Side-chain fit in a nanobody against a Gordonia transcriptional regulator

The starting design was a 124-residue nanobody that rested against a mostly helical surface of an HTH-type transcriptional regulator from Gordonia, using all three CDR loops and part of its framework. No experimental measurements were used, so all structures and binding effects are computational predictions.

Target sequence: MPLDPAAPPDSERLAPVHRLLVLAEQYPEVYRILVGRSTGGMVLRSTRDLVERLLTEQMAGRLEVAEQDFAATIAFLSWGVVGMQAAIADSGGALTARRAYDIVAGLLAPAEP

Starting nanobody: QVQLQESGGGLVQAGGSLRLSCAASGRTSSIYFMGWFRQAPGKEREFVATVIWSGGITVYADFVKGRFTLSRDNAKNMVYLQMNSLKPEDTAVYYCGALAPTRGRKILGAFLYWGQGTQVTVSS

Residues are numbered sequentially along each chain, without an antibody numbering scheme. In CDR1, Tyr32 lay against the target's Ser46 and Leu50 and hydrogen bonded to the Ser46 backbone, while Phe33 covered target Val30 and Leu34. CDR2 met the target's Ile33, Met42 and Val43, and CDR3 reached its Asp10, Arg19 and Tyr27. Framework aromatics added packing around target Glu29, Val30, Ile33 and Tyr27. Each variant was made by mutating the running best, initially this design, and was compared with it.

Leucine in place of Phe33, with alanine in place of Ile52 in CDR2, gave a predicted loss of binding. The original residues had covered target Val30, Leu34 and Val43. The variant had no reliable pose, but both mutations removed nonpolar surface, which may have left this patch underfilled.

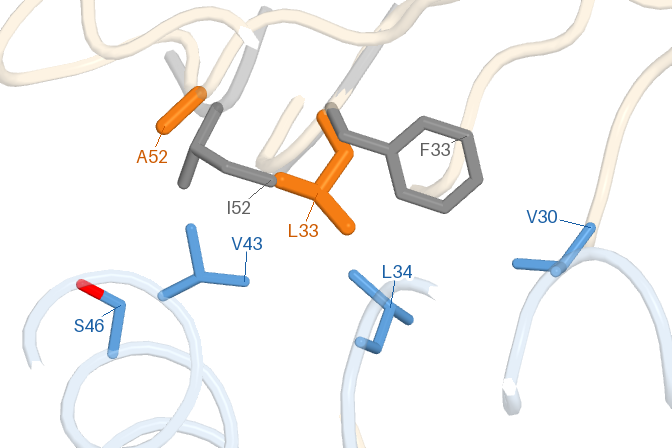
Leucine for Phe33 and alanine for Ile52, overlaid on the earlier pose near Val30, Leu34 and Val43, with old side chains gray, new ones orange and target residues blue. In every panel, a dashed line is a polar contact in that particular model; the text follows the consensus of the predictions, so the two can differ.

Proline in place of Phe111 and threonine in place of Tyr113, both in CDR3, were predicted to impair binding. Phe111 had only grazed target Leu3, and Tyr113 had no steady partner, so contacts explained little. The pose became uncertain, perhaps because proline constrained the loop.

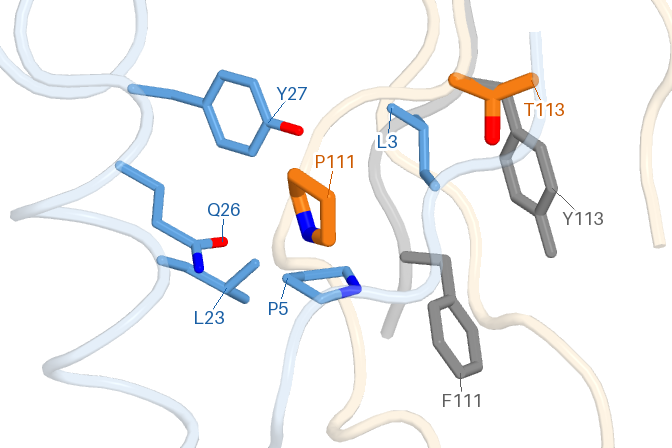
Proline for Phe111 and threonine for Tyr113, overlaid on the earlier pose near target Leu3 and Tyr27.

Glutamate in place of Ile52 and tyrosine in place of Ile57 produced a predicted loss and no dependable pose. These CDR2 isoleucines had packed against target Val43 and Met42, respectively, greasy neighbours that probably suited neither a charge nor a bulky ring.

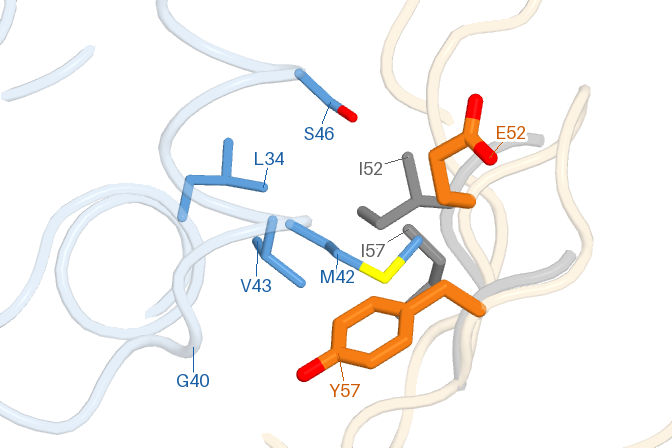
Glutamate for Ile52 and tyrosine for Ile57, overlaid on the earlier pose near target Met42 and Val43.

Serine in place of Gly104 and aspartate in place of Arg105 brought a predicted gain, and this variant became the running best. Neither CDR3 position touched the target consistently before or after, leaving the gain unexplained by contacts.

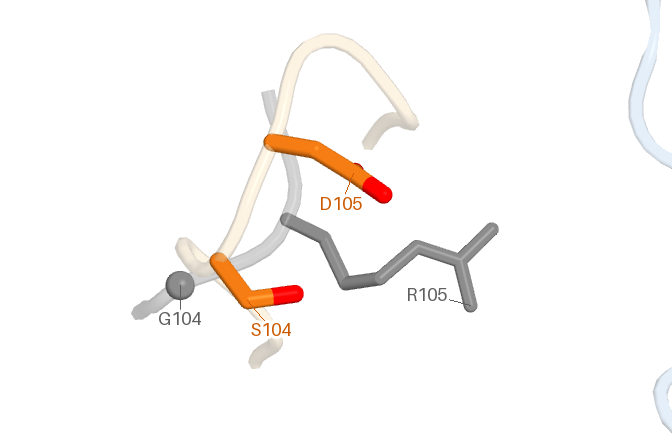
Serine for Gly104 and aspartate for Arg105, with no target residue near enough to show.

Isoleucine in place of Gly55 and phenylalanine in place of Pro101 were predicted to improve binding, and both were carried forward. In CDR2, Ile55 reached target Met42 and Ser46, where glycine had made no lasting contact. In CDR3, Phe101 kept proline's contacts with target Leu50 and Leu54 and added Leu23. The pose shifted: binder Leu108 traded target Pro16 for Leu20, Gly109 lost a backbone hydrogen bond to target Gln58, and Trp114 left target Tyr27. The added hydrophobic packing apparently outweighed these costs.

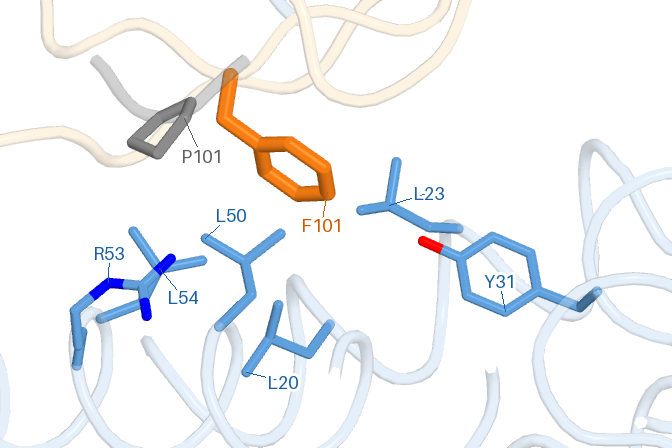
Phenylalanine for Pro101 beside target Leu23, Leu50 and Leu54.

Serine in place of Leu99 and proline in place of Phe111 caused a large predicted loss, with no credible pose. In CDR3, Leu99 had brushed target Val30, Tyr31 and Leu34, and Phe111 had by then settled against target Met1. Both nonpolar residues may also have supported the loop's shape.

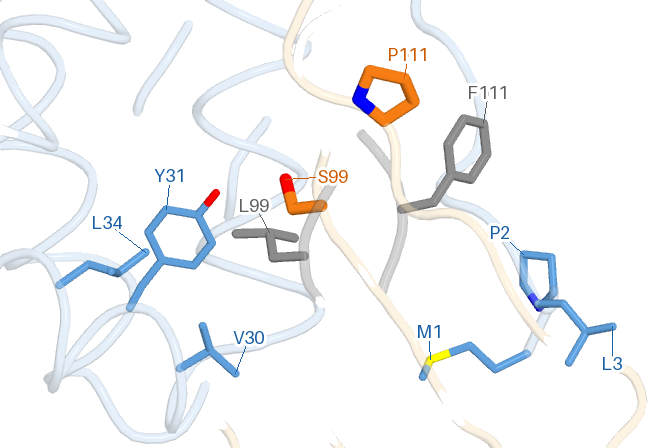
Serine for Leu99 and proline for Phe111 near target Met1, Val30, Tyr31 and Leu34.

Valine in place of Ile52, with glutamine in place of Arg103 in CDR3, left predicted binding about the same, and the running best stood. Valine still met target Val43, now joined by binder Ile55 and Ile57. Glutamine gave up arginine's salt bridge to target Glu57 for glancing contacts, so either the bridge mattered little or the new packing compensated.

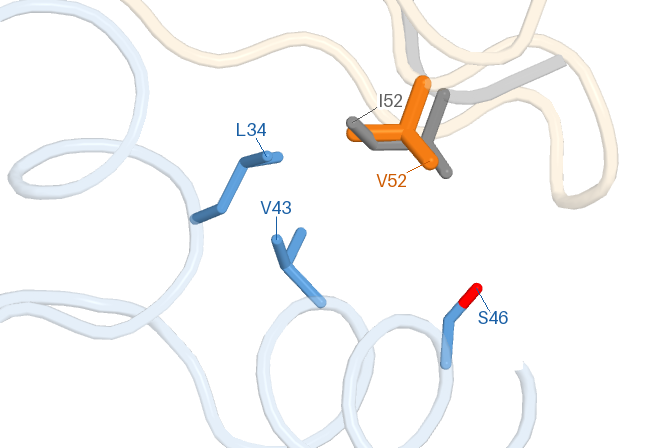
Valine for Ile52 beside target Leu34, Val43 and Ser46.

Proline in place of Ile52 and asparagine in place of Gly109 were predicted to impair binding severely. Ile52 had rested on target Val43, whereas Gly109 in CDR3 only skimmed target Leu3. No reliable pose emerged; either mutation could have disturbed the backbone, since proline is unusually rigid and glycine unusually flexible.

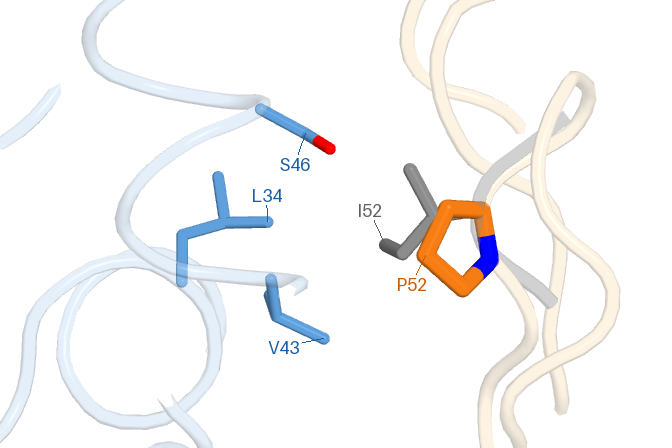
Proline for Ile52 near target Leu34, Val43 and Ser46.

Valine in place of Ile55 and proline in place of Phe101 led to a predicted loss. Valine lost target Met42 and scarcely reached Ser46, while proline retained only Leu50 of the three target leucines. Other contacts rearranged, but the result again suggested that larger nonpolar side chains at one or both positions filled useful space.

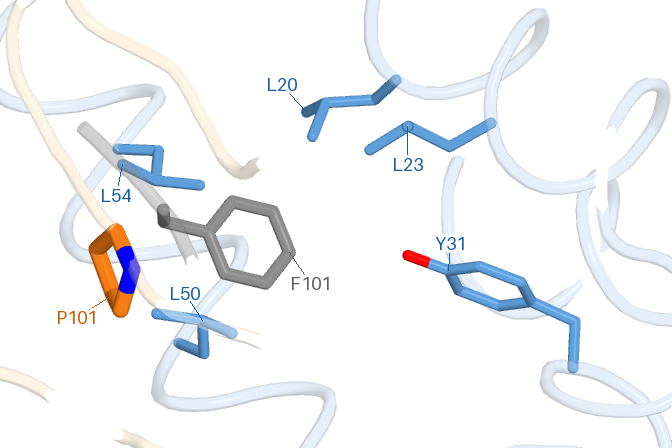
Proline for Phe101 beside target Leu23, Leu50 and Leu54.

Phenylalanine in place of Tyr32 and alanine in place of Ile55 were predicted to weaken binding. Tyr32 had by then been hydrogen bonding to target Ser46 and Thr47. Phenylalanine, lacking the hydroxyl, kept the packing on target Leu34 and Leu50 but lost those bonds and the Thr47 contact. Alanine also fell short of target Met42, so either mutation could have been responsible.

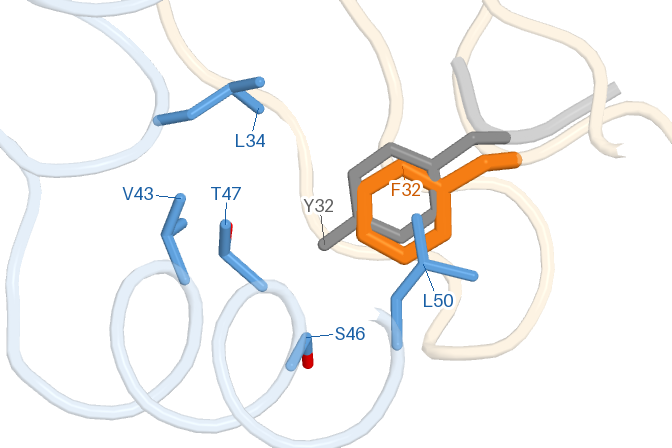
Phenylalanine for Tyr32 near target Leu34, Ser46, Thr47 and Leu50.

With phenylalanine in place of Val59 and tyrosine in place of Gly109, the predicted loss was large. Val59 in CDR2 had packed on target Ile33, and Gly109 had lain just within reach of target Leu3. The variant could not be placed confidently, possibly because the rings crowded sites suited to small residues.

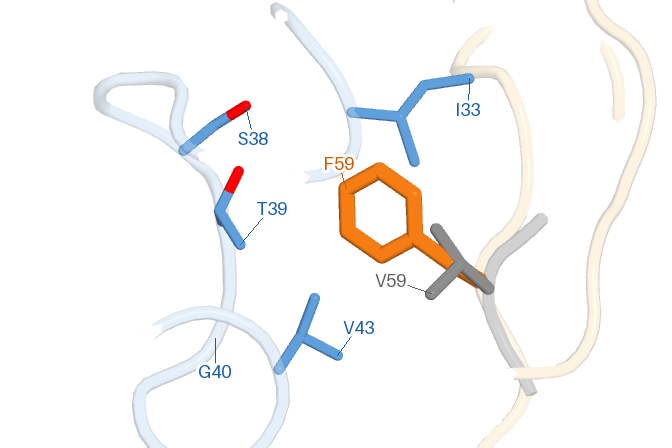
Phenylalanine for Val59 near target Ile33 and Val43.

Tyrosine in place of Ile52 and tryptophan in place of Phe101 gave a large predicted loss and no trustworthy pose. One or both probably exceeded the room available, at target Val43 or among target Leu23, Leu50 and Leu54.

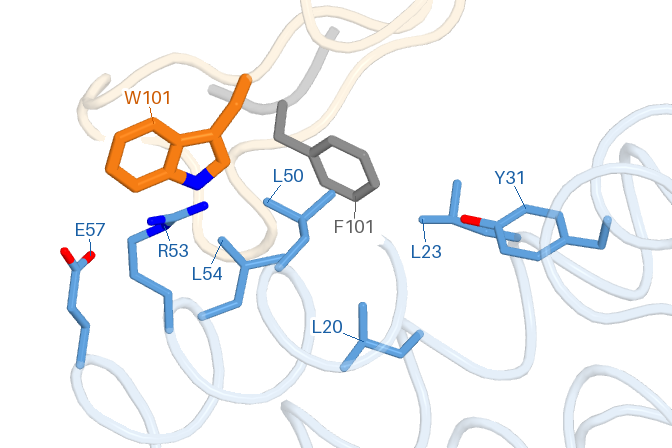
Tryptophan for Phe101 near target Leu23, Leu50 and Leu54.

Tryptophan in place of Phe33 and asparagine in place of Ile107 were predicted to impair binding greatly, leaving the pose unresolved. Tryptophan may have been too broad for phenylalanine's site on target Val30 and Leu34. In CDR3, polar asparagine may have been a poor substitute for isoleucine against target Leu3 and Arg19.

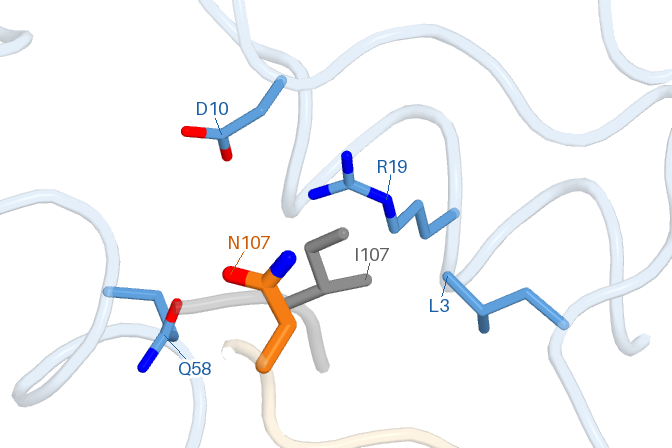
Asparagine for Ile107, overlaid on the earlier pose near target Leu3, Asp10 and Arg19.

A variant with phenylalanine in place of Thr50 and glycine in place of Leu112 showed a large predicted loss. In CDR2, the ring packed on target Ile33, which threonine had only grazed, but in CDR3 glycine nearly lost leucine's contact with target Tyr27. The pose shifted, so the new contact evidently did not ensure a better overall fit.

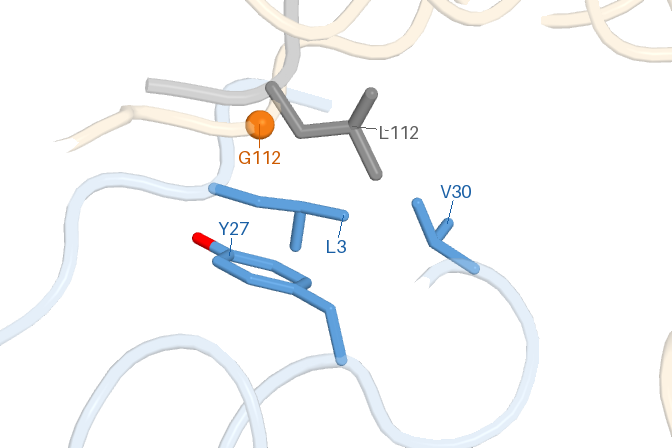
Glycine for Leu112 near target Tyr27 and Val30.

Methionine in place of Ile52 and valine in place of Leu108 resulted in a predicted loss. Methionine kept target Val43 and added Leu34, but the shorter valine in CDR3 exchanged target Leu20 and Leu54 for Gln58. Binder Val59 also left target Ile33. The lost nonpolar packing plausibly outweighed the additions, which included a hydrogen bond from binder Tyr32 to the target's Ser46 backbone.

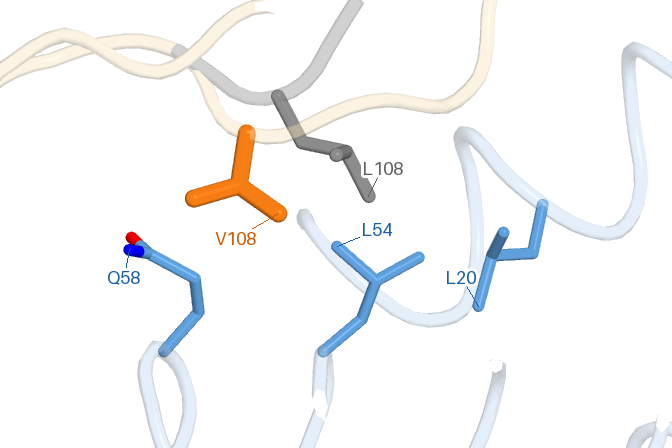
Valine for Leu108 beside target Leu20, Leu54 and Gln58.

Leucine in place of Tyr32 and phenylalanine in place of Ile57 incurred a large predicted loss, with no dependable pose. Leucine could not supply tyrosine's hydroxyl to target Ser46 and Thr47, and phenylalanine may have fitted poorly against target Met42.

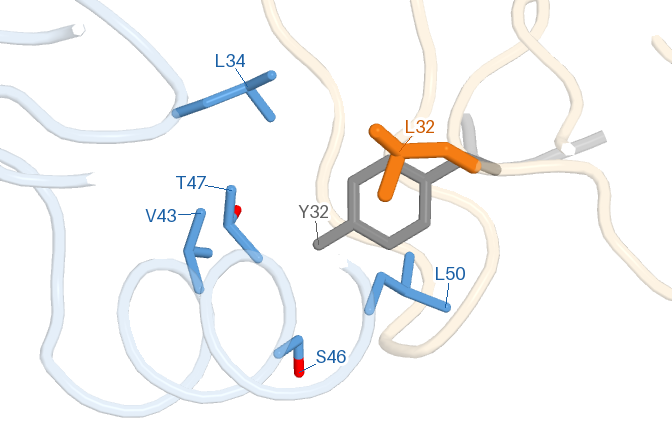
Leucine for Tyr32 near target Ser46, Thr47 and Leu50.

Glycine in place of Lys106 and arginine in place of Tyr113 yielded a large predicted gain and a new running best. Lysine had only brushed target Asp10 and Gln58, whereas glycine hydrogen bonded to Gln58 through its backbone. Arg113 lost tyrosine's faint contact with target Met1 and found no steady partner. Elsewhere, binder Tyr32 and Ser54 gained hydrogen bonds to target Ser46, and Phe33 reached target Ile33. Glycine may have let CDR3 settle more favorably, although neither mutation was tested alone.

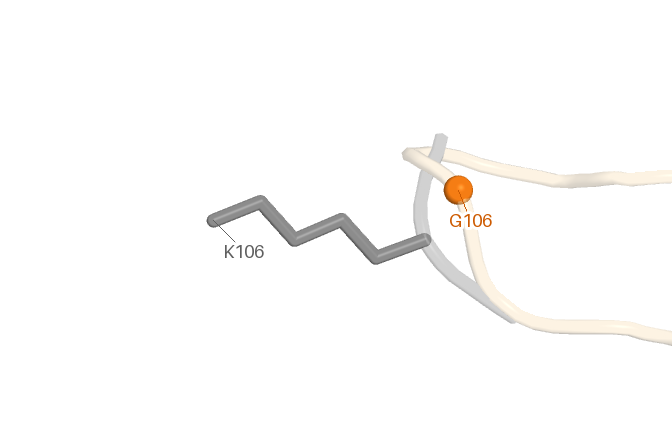
Glycine for Lys106, with no target residue near enough to show.

Leucine in place of Ala110 and isoleucine in place of Leu112 made no appreciable difference to predicted binding and were not kept. Leu110 extended alanine's contact with target Leu23 to Leu50 and Leu54, while Ile112 kept its packing but lost a backbone hydrogen bond to target Tyr27. The pose shifted, and binder Arg45 formed a salt bridge with target Glu29, but the newly gained bonds to target Ser46 and the Phe33 contact with target Ile33 disappeared. These changes seemed to cancel.

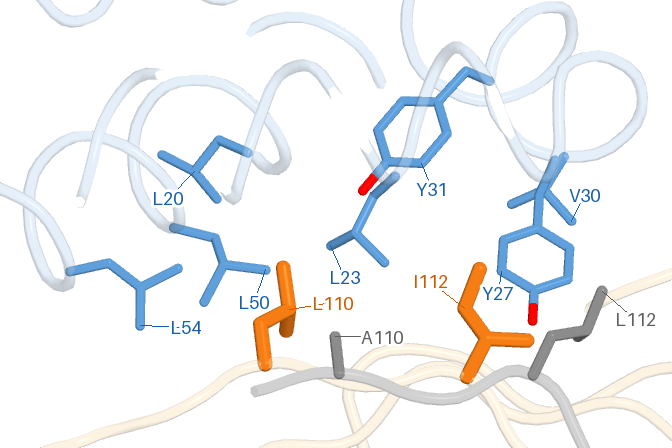
Leucine for Ala110 and isoleucine for Leu112 near target Leu23, Tyr27, Val30, Leu50 and Leu54.

The best design overall carried Ile55, Phe101, Ser104, Asp105, Gly106 and Arg113. It was predicted to bind far better than the start, with a confidently modelled interface.

Final nanobody: QVQLQESGGGLVQAGGSLRLSCAASGRTSSIYFMGWFRQAPGKEREFVATVIWSIGITVYADFVKGRFTLSRDNAKNMVYLQMNSLKPEDTAVYYCGALAFTRSDGILGAFLRWGQGTQVTVSS

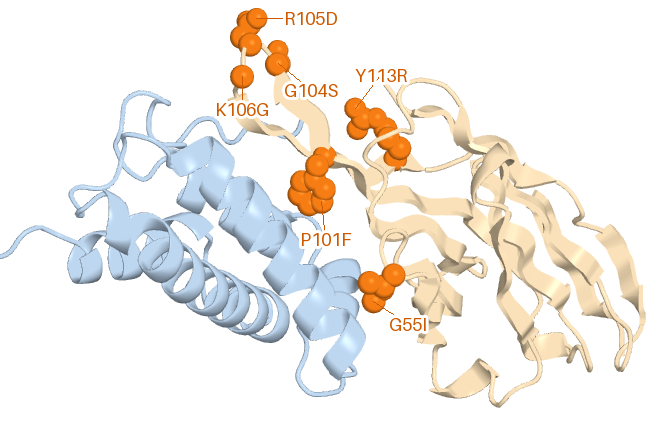
The final complex, with the target pale blue, the binder pale orange and side chains differing from the start as orange spheres.

Because mutations came in pairs, preferences at single positions remain inferences. The predictions favored closely fitted nonpolar side chains: binder Phe101 and Leu108 across target Leu20, Leu23, Leu50 and Leu54, Phe33 over target Val30, Ile33 and Leu34, and Leu112 against target Tyr27. Near target Met42, Val43 and Ser46, they favored isoleucine at binder positions 55 and 57 and isoleucine or valine at 52. Polar contacts completed the fit, with the hydroxyl of binder Tyr32 serving target Ser46 and Thr47, and the backbone around a flexible Gly106 meeting target Gln58. The changes to avoid were oversized rings at snug sites, shortened or polar replacements for packing residues, and proline at binder position 52 or 111.